The target was a metallo-beta-lactamase domain-containing protein from Bacteroidota. Its binding site combined a helical patch rich in aromatic side chains with loops bearing hydrophobic, charged and histidine residues.

Target sequence: MIQIKSFYFNDLRECSYLVWDETGECLIIDPGCYTSSEQERLAKFIEQNGLKPVKLINTHGHFDHIMGNAYVVAKWGVPSFIHKEDKHQLARAKQYTEMFGYKIEQPPVDTHDLEDGDVISFGNSSLRVIHTPGHSRGGVCLAADKDKFVITGDSLFAGSIGRTDLPGGDYEQLMESLLEKVLKLGDDYTVYPGHGPATTIGNEIATNPFLRYE

Starting 70-residue minibinder: SRHKTRAERERDIRTAVDAIREFISVATSAGISRDEIRRLVATHIRRARRMFDFTDDEVREVERRVEPYL

Predicted complex (target, then binder):
Amino acid sequence: MIQIKSFYFNDLRECSYLVWDETGECLIIDPGCYTSSEQERLAKFIEQNGLKPVKLINTHGHFDHIMGNAYVVAKWGVPSFIHKEDKHQLARAKQYTEMFGYKIEQPPVDTHDLEDGDVISFGNSSLRVIHTPGHSRGGVCLAADKDKFVITGDSLFAGSIGRTDLPGGDYEQLMESLLEKVLKLGDDYTVYPGHGPATTIGNEIATNPFLRYE
Amino acid sequence: SRHKTRAERERDIRTAVDAIREFISVATSAGISRDEIRRLVATHIRRARRMFDFTDDEVREVERRVEPYL
């Protein structure tokens, strides 16, 4: 059975996730830990629970989801993964975030590509990669079909969807991703978004104003 | 600082605009209100001015390109 821990990191309150199973092997997903205190909180949880990081996964390349990538790779020596269409955002992140007043370490750019349908293994468990472009070109969701949850990055939120009118965005593409892929997973799937509280697919079908009346 | 070509000026303007548009996307995802996003973007444009040594006309151009997304 997969366990999941969420952290709110940085001043944009980005959701970072740890997922692990009974073996103690874990994935670090979208580490937004910017300050040394935040990085220590992540490390302390991993060490106190006897977890063994094996991979770093980014759901997409926006700066708040990748601020901790350099720390994670340096600390645990894990390979890192992002969809090829968002890889370029890692290279430019230090320059972009400097305009916003941040002083981040350059995220590693020697990443492995995620593709639709890929299976990310850890311990005795796995997550399935679903390519869900529209908020960014390389946005992915990570589904645990046995445990019935999905980590959606910034594609689907409680009561909202990702913004699509900015670089790499496409509203029709995002709606296709949600309606034909994410919402098809099942009403009882727990949604772990990139910002805000957890929800379920069933709740969002029933109440999300961006999904109703379509 | 050395003189920039027209192509270099356009590249720097596009870089600043693209970064600020990414910021708007991220801040929206974070639930930051529209009024606060406008205030933060004004601050980020001032920072970009210093980073790229923009003229007043170039700052106005960045502001104009960003406005539709606010």

Binder helix 1 lay across the site, reaching target F63, Y96, M99 and F100 as well as target loop residues L12, R163 and L166. Helix 2 covered target E98 to G101, and helix 3 contributed a tyrosine. All structures and changes in binding came from computation, not experiment. Each design was built on and compared with the baseline, the best sequence up to that point.

Mutating A to I at position 30 was predicted to diminish binding greatly. Binder A30, on helix 1, had rested against target L12, and with isoleucine no reliable complex could be modelled. There was probably too little room beside this loop for a larger, branched side chain.

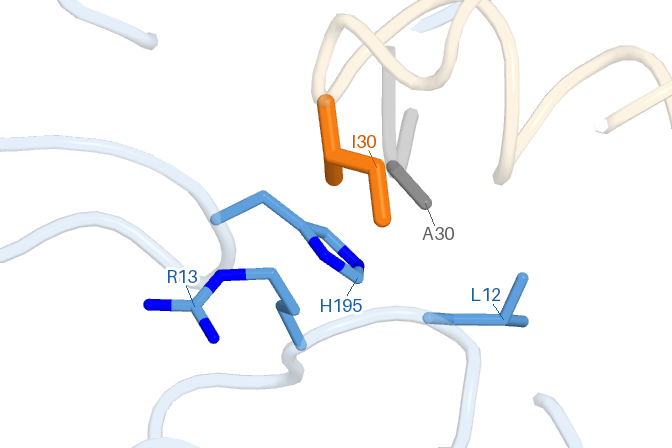
A to I at position 30 beside target L12, R13 and H195, with the old side chain gray, the new one orange and target residues blue. These views use one predicted model apiece and draw its polar contacts as dashes; the text goes by what most predictions agree on, which may be fewer bonds.

With I to F at position 20, the design was predicted to bind much worse. The helix 1 isoleucine had only grazed target F100, whereas phenylalanine packed against it. However, binder A19 lost target F100, binder R47 lost its hydrogen bond to the target M99 backbone, and binder Y69 left target L166. Accommodating the ring may have disturbed the surrounding fit.

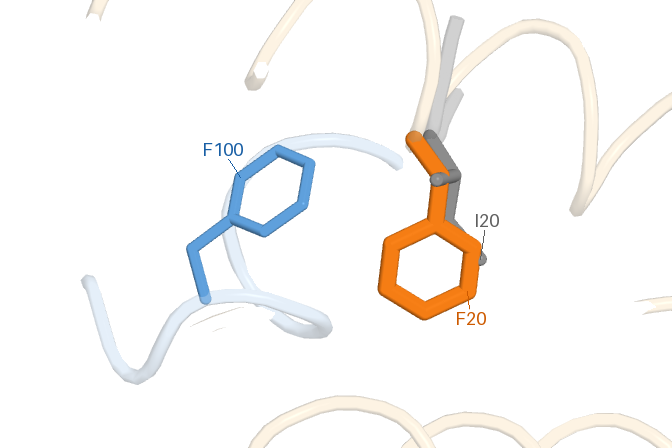
I to F at position 20, next to target F100.

A to T at position 19, A to V at position 30 and M to H at position 51 were together predicted to diminish binding sharply. Binder T19 lost target Y96, V30 exchanged target L12 for H195, and binder H51, on helix 2, lost target M99. The binder shifted, drawing its F23 toward target D11 and L12 and its R21 away from target L166 and P167. Branched replacements for two closely packed alanines may have displaced helix 1, although no mutation was isolated.

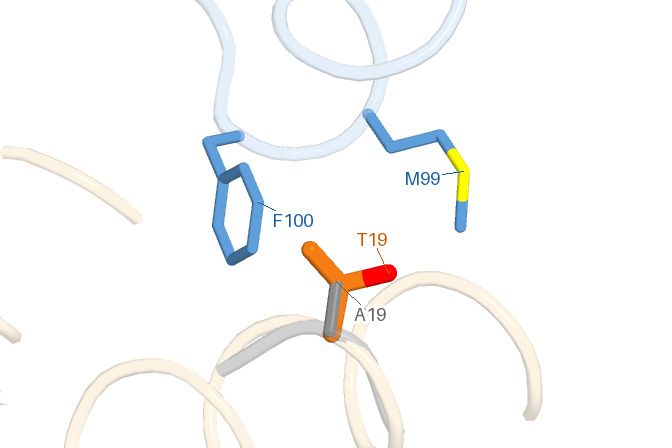
A to T at position 19 near target M99 and F100, with the old binder laid onto the new pose.

A design carrying E to R at position 22 was predicted to bind far worse. Binder E22, on helix 1, had packed against target H62 and F63, hydrogen-bonded to the F63 backbone and formed a salt bridge with target R92. The mutant could not be placed with confidence. Arginine would plausibly forfeit both polar interactions and bring two positive charges together.

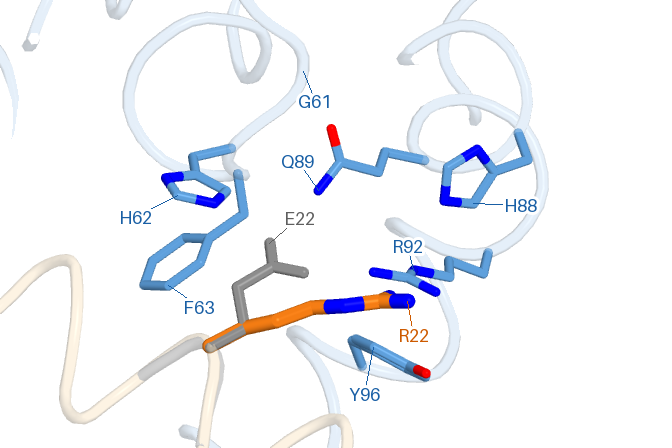
E to R at position 22, laid onto the baseline pose near target H62, F63, R92 and Y96.

Changing A to G at position 19 was predicted to diminish binding substantially. The alanine had nestled among target Y96, M99 and F100, which glycine scarcely reached. The salt bridge from binder E22 also disappeared, as did the R47 hydrogen bond and F52 packing that tied the binder to target M99. The methyl group probably helped seat the helix, and glycine may also have made it more flexible.

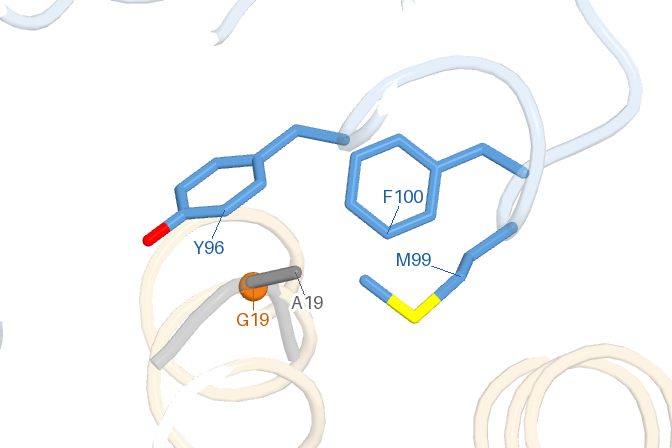
A to G at position 19, facing target Y96, M99 and F100.

The combination of F to V at position 23, I to W at position 24 and R to H at position 47 was predicted to bind much worse. Binder F23 had bridged target F63 and F100, binder I24 had touched target L166, and binder R47 had reached from helix 2 to target M99 and G101. No dependable pose remained. Lost aromatic packing, added bulk or histidine's shorter reach could each have contributed.

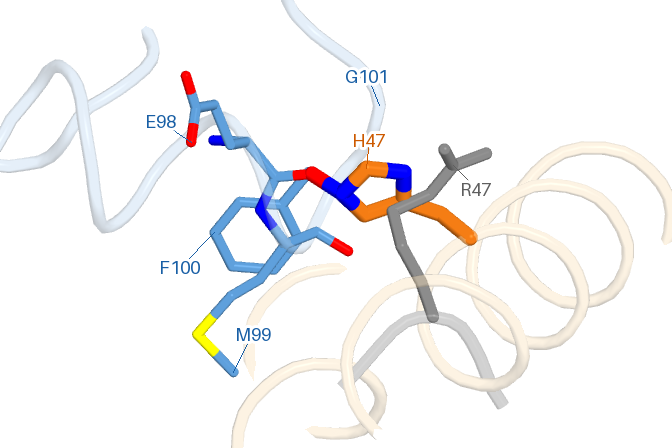
R to H at position 47, alongside target E98 to G101.

Binding was predicted to diminish steeply with A to Y at position 30, R to W at position 47 and M to W at position 51. The original residues had met target L12 and the stretch from target E98 to G101. With three large rings in their place, the binder had no well-defined position, suggesting crowding at one or both patches.

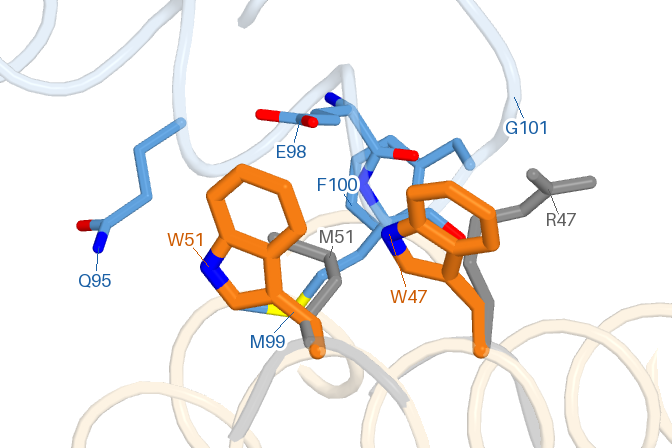
R to W at position 47 and M to W at position 51, laid onto the baseline pose near target Q95, E98 and M99.

A to G at position 16, A to K at position 19 and S to E at position 29 gave a design predicted to bind far worse. Binder A16 had only brushed target M99, but binder A19 had occupied the hydrophobic patch and binder S29 had lain against target F157 and H195. No convincing complex emerged. Long, charged side chains may have fitted these close contacts poorly, while glycine could have loosened helix 1.

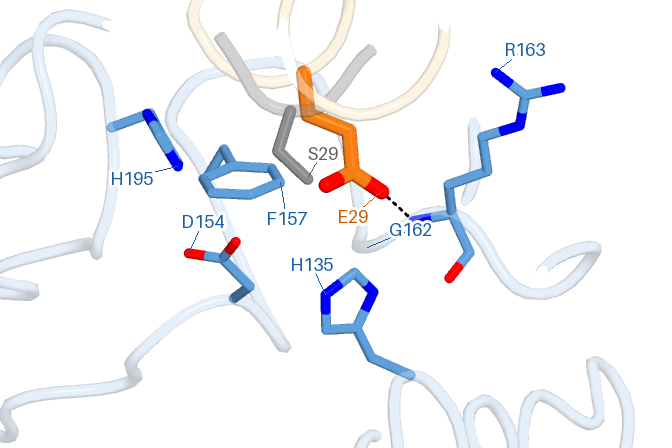
S to E at position 29, near target D154, F157, R163 and H195.

Combining E to S at position 22, S to V at position 25 and S to Q at position 29 was predicted to diminish binding severely. The binder's two original serines had sat against target L166, F157 and H195, and the mutant's placement was too uncertain to assign contacts. Serine at position 22 could not retain the salt bridge to target R92, although either enlarged side chain might also have mattered.

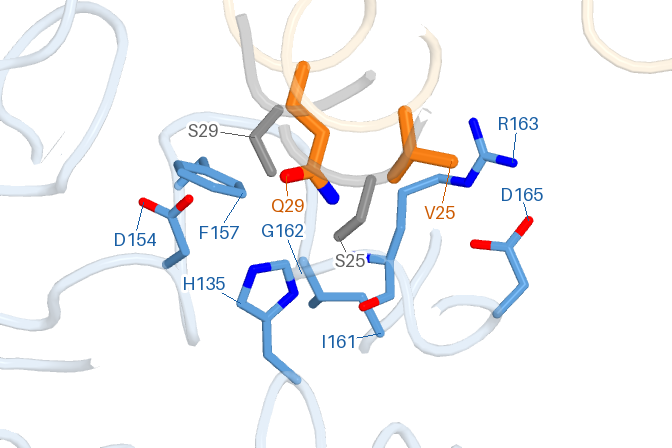
S to Q at position 29 and S to V at position 25, near target F157, R163 and D165.

With T to Y at position 28, the design was predicted to bind worse. The helix 1 threonine had both packed against and hydrogen-bonded to target R163. Tyrosine kept only the packing, presumably because its hydroxyl lay too far out, and binder R47 also lost its hydrogen bond. The starting sequence remained the baseline.

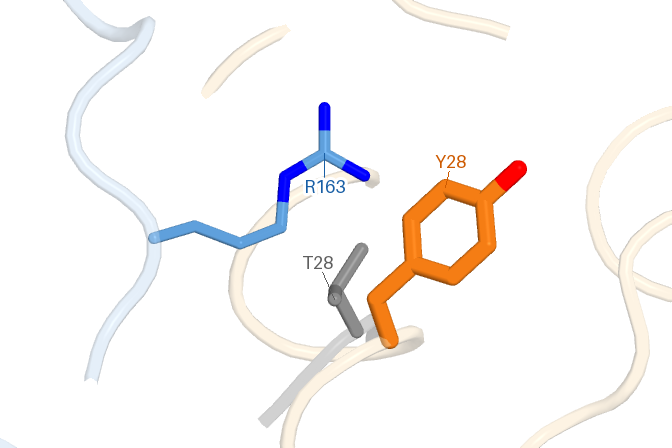
T to Y at position 28, beside target R163.

I to F at position 20, I to R at position 37 and L to D at position 40 were jointly predicted to boost binding, and all three entered the baseline. Binder F20 now packed against both target M99 and F100. Binder D18, E22 and H44 gained contacts with target P167, Y96 and M99, respectively, while binder Y69 lost target L166. On binder helix 2, neither I37 nor L40 had made a steady target contact; D40 made none either, and R37 lay near the like-charged target R163, so their contacts did not explain the gain. Because F20 alone had fared poorly, one or both helix 2 mutations may have changed how the ring was accommodated.

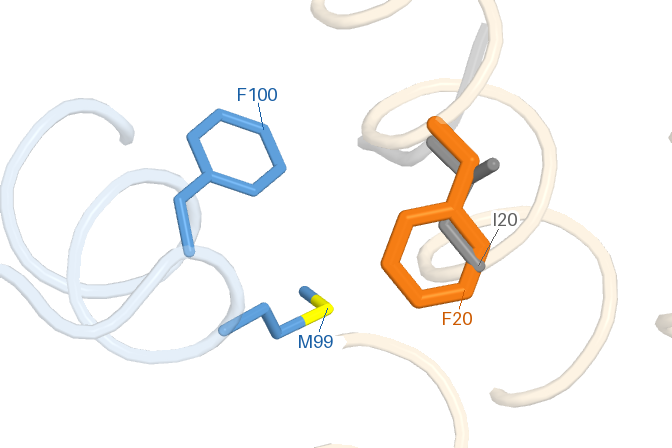
I to F at position 20, with target M99 and F100.

Against this baseline, E to T at position 22, R to T at position 47 and M to F at position 51 were predicted to diminish binding greatly. Binder E22 had paired with target R92, and binder R47 and M51 had both packed against target M99. The mutant yielded no trustworthy pose. Loss of the carboxylate was a likely factor, though inseparable from the helix 2 changes.

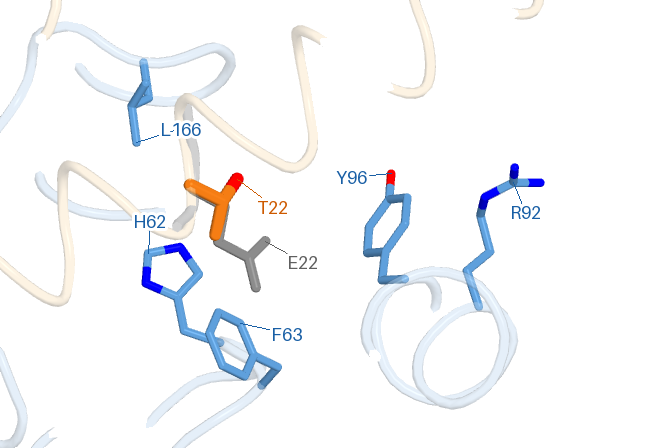
E to T at position 22, among target H62, F63, R92 and Y96.

M to Y at position 51 produced a design predicted to bind worse. Methionine had packed against target E98 and M99, whereas tyrosine contacted and hydrogen-bonded to target Q95. Binder A19 also lost target M99. The new polar contact apparently failed to compensate for the lost hydrophobic packing.

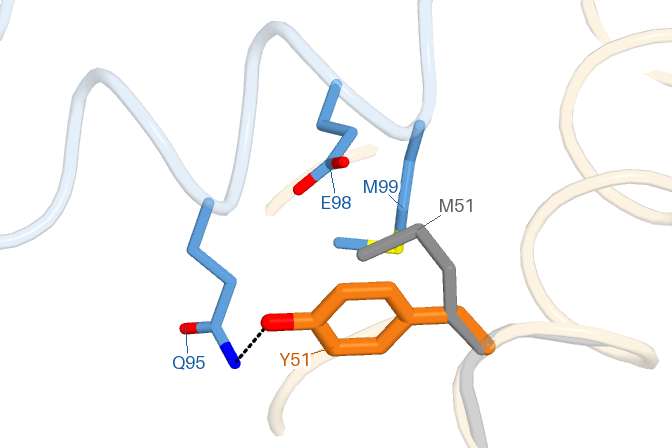
M to Y at position 51, near target Q95, E98 and M99.

A design with E to N at position 22, A to L at position 27 and M to I at position 51 was predicted to bind much worse. Binder N22 hardly reached target H62 and F63 and lacked both polar interactions. Binder position 27 still only skimmed target L12, and binder I51 kept target M99 but lost E98. Binder A19, S29 and H44 also shed contacts, consistent with a loss of anchoring at position 22.

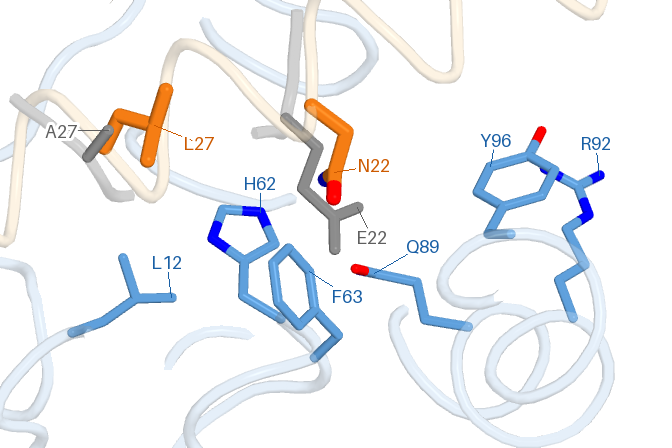
E to N at position 22 and A to L at position 27, with target L12, H62, F63 and R92.

Mutating F to Y at position 23 was predicted to boost binding, and the change was carried forward. Tyrosine packed against target F63 and F100 just as phenylalanine had, preserving the aromatic cluster. No new hydrogen bond to the target appeared, so the contacts left the benefit unexplained.

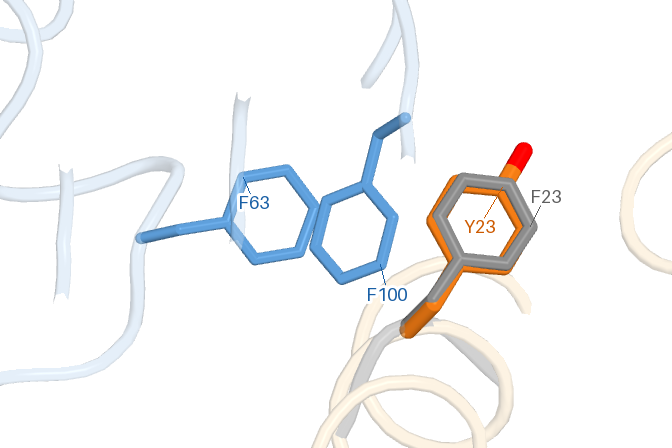
F to Y at position 23, beside target F63 and F100.

Y to H at position 69 was predicted to diminish binding and was not retained. The helix 3 tyrosine had packed against target D165 and hydrogen-bonded through its own backbone to target R163. Histidine merely grazed R163, suggesting that the larger ring had helped hold the binder's backbone against this loop.

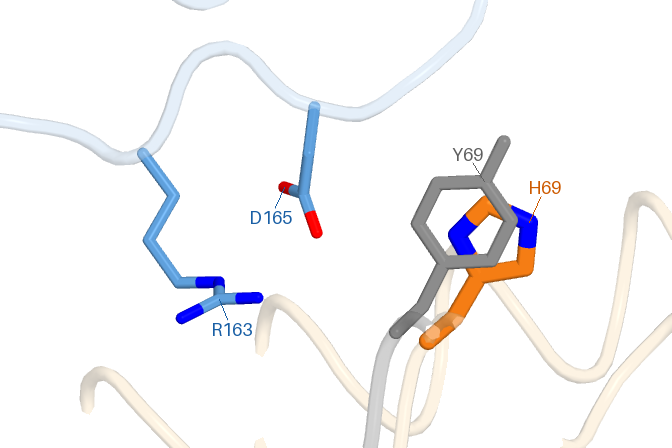
Y to H at position 69, near target R163 and D165.

The best design overall carried I to F at position 20, F to Y at position 23, I to R at position 37 and L to D at position 40. It was predicted to bind far better than the start, with a confidently modelled interface.

Final sequence: SRHKTRAERERDIRTAVDAFREYISVATSAGISRDERRRDVATHIRRARRMFDFTDDEVREVERRVEPYL

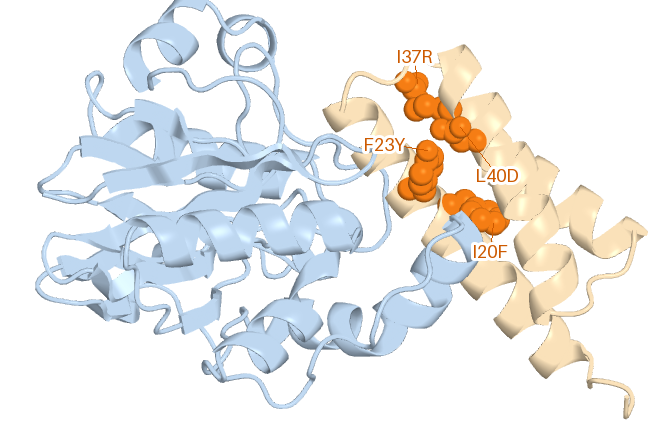
The final complex, with the target pale blue, the binder pale orange and side chains that differ from the start as orange spheres.

For this target, the predictions favored a binder helix carrying glutamate at position 22, to engage target R92 and the F63 backbone, and tyrosine at position 23 against target F63 and F100. They favored alanine at the close-fitting positions 19 and 30, threonine at 28 and tyrosine at 69 for the target R163 loop, and flexible, hydrophobic methionine at 51 against target M99. Phenylalanine at 20 was favored only alongside binder R37 and D40. They disfavored charge reversal at 22, glycine at 19, added bulk at 30, tyrosine at 28 or 51, and histidine at 69. The case for keeping binder S25, S29 and R47 was less certain, because these changed only in combination with other residues.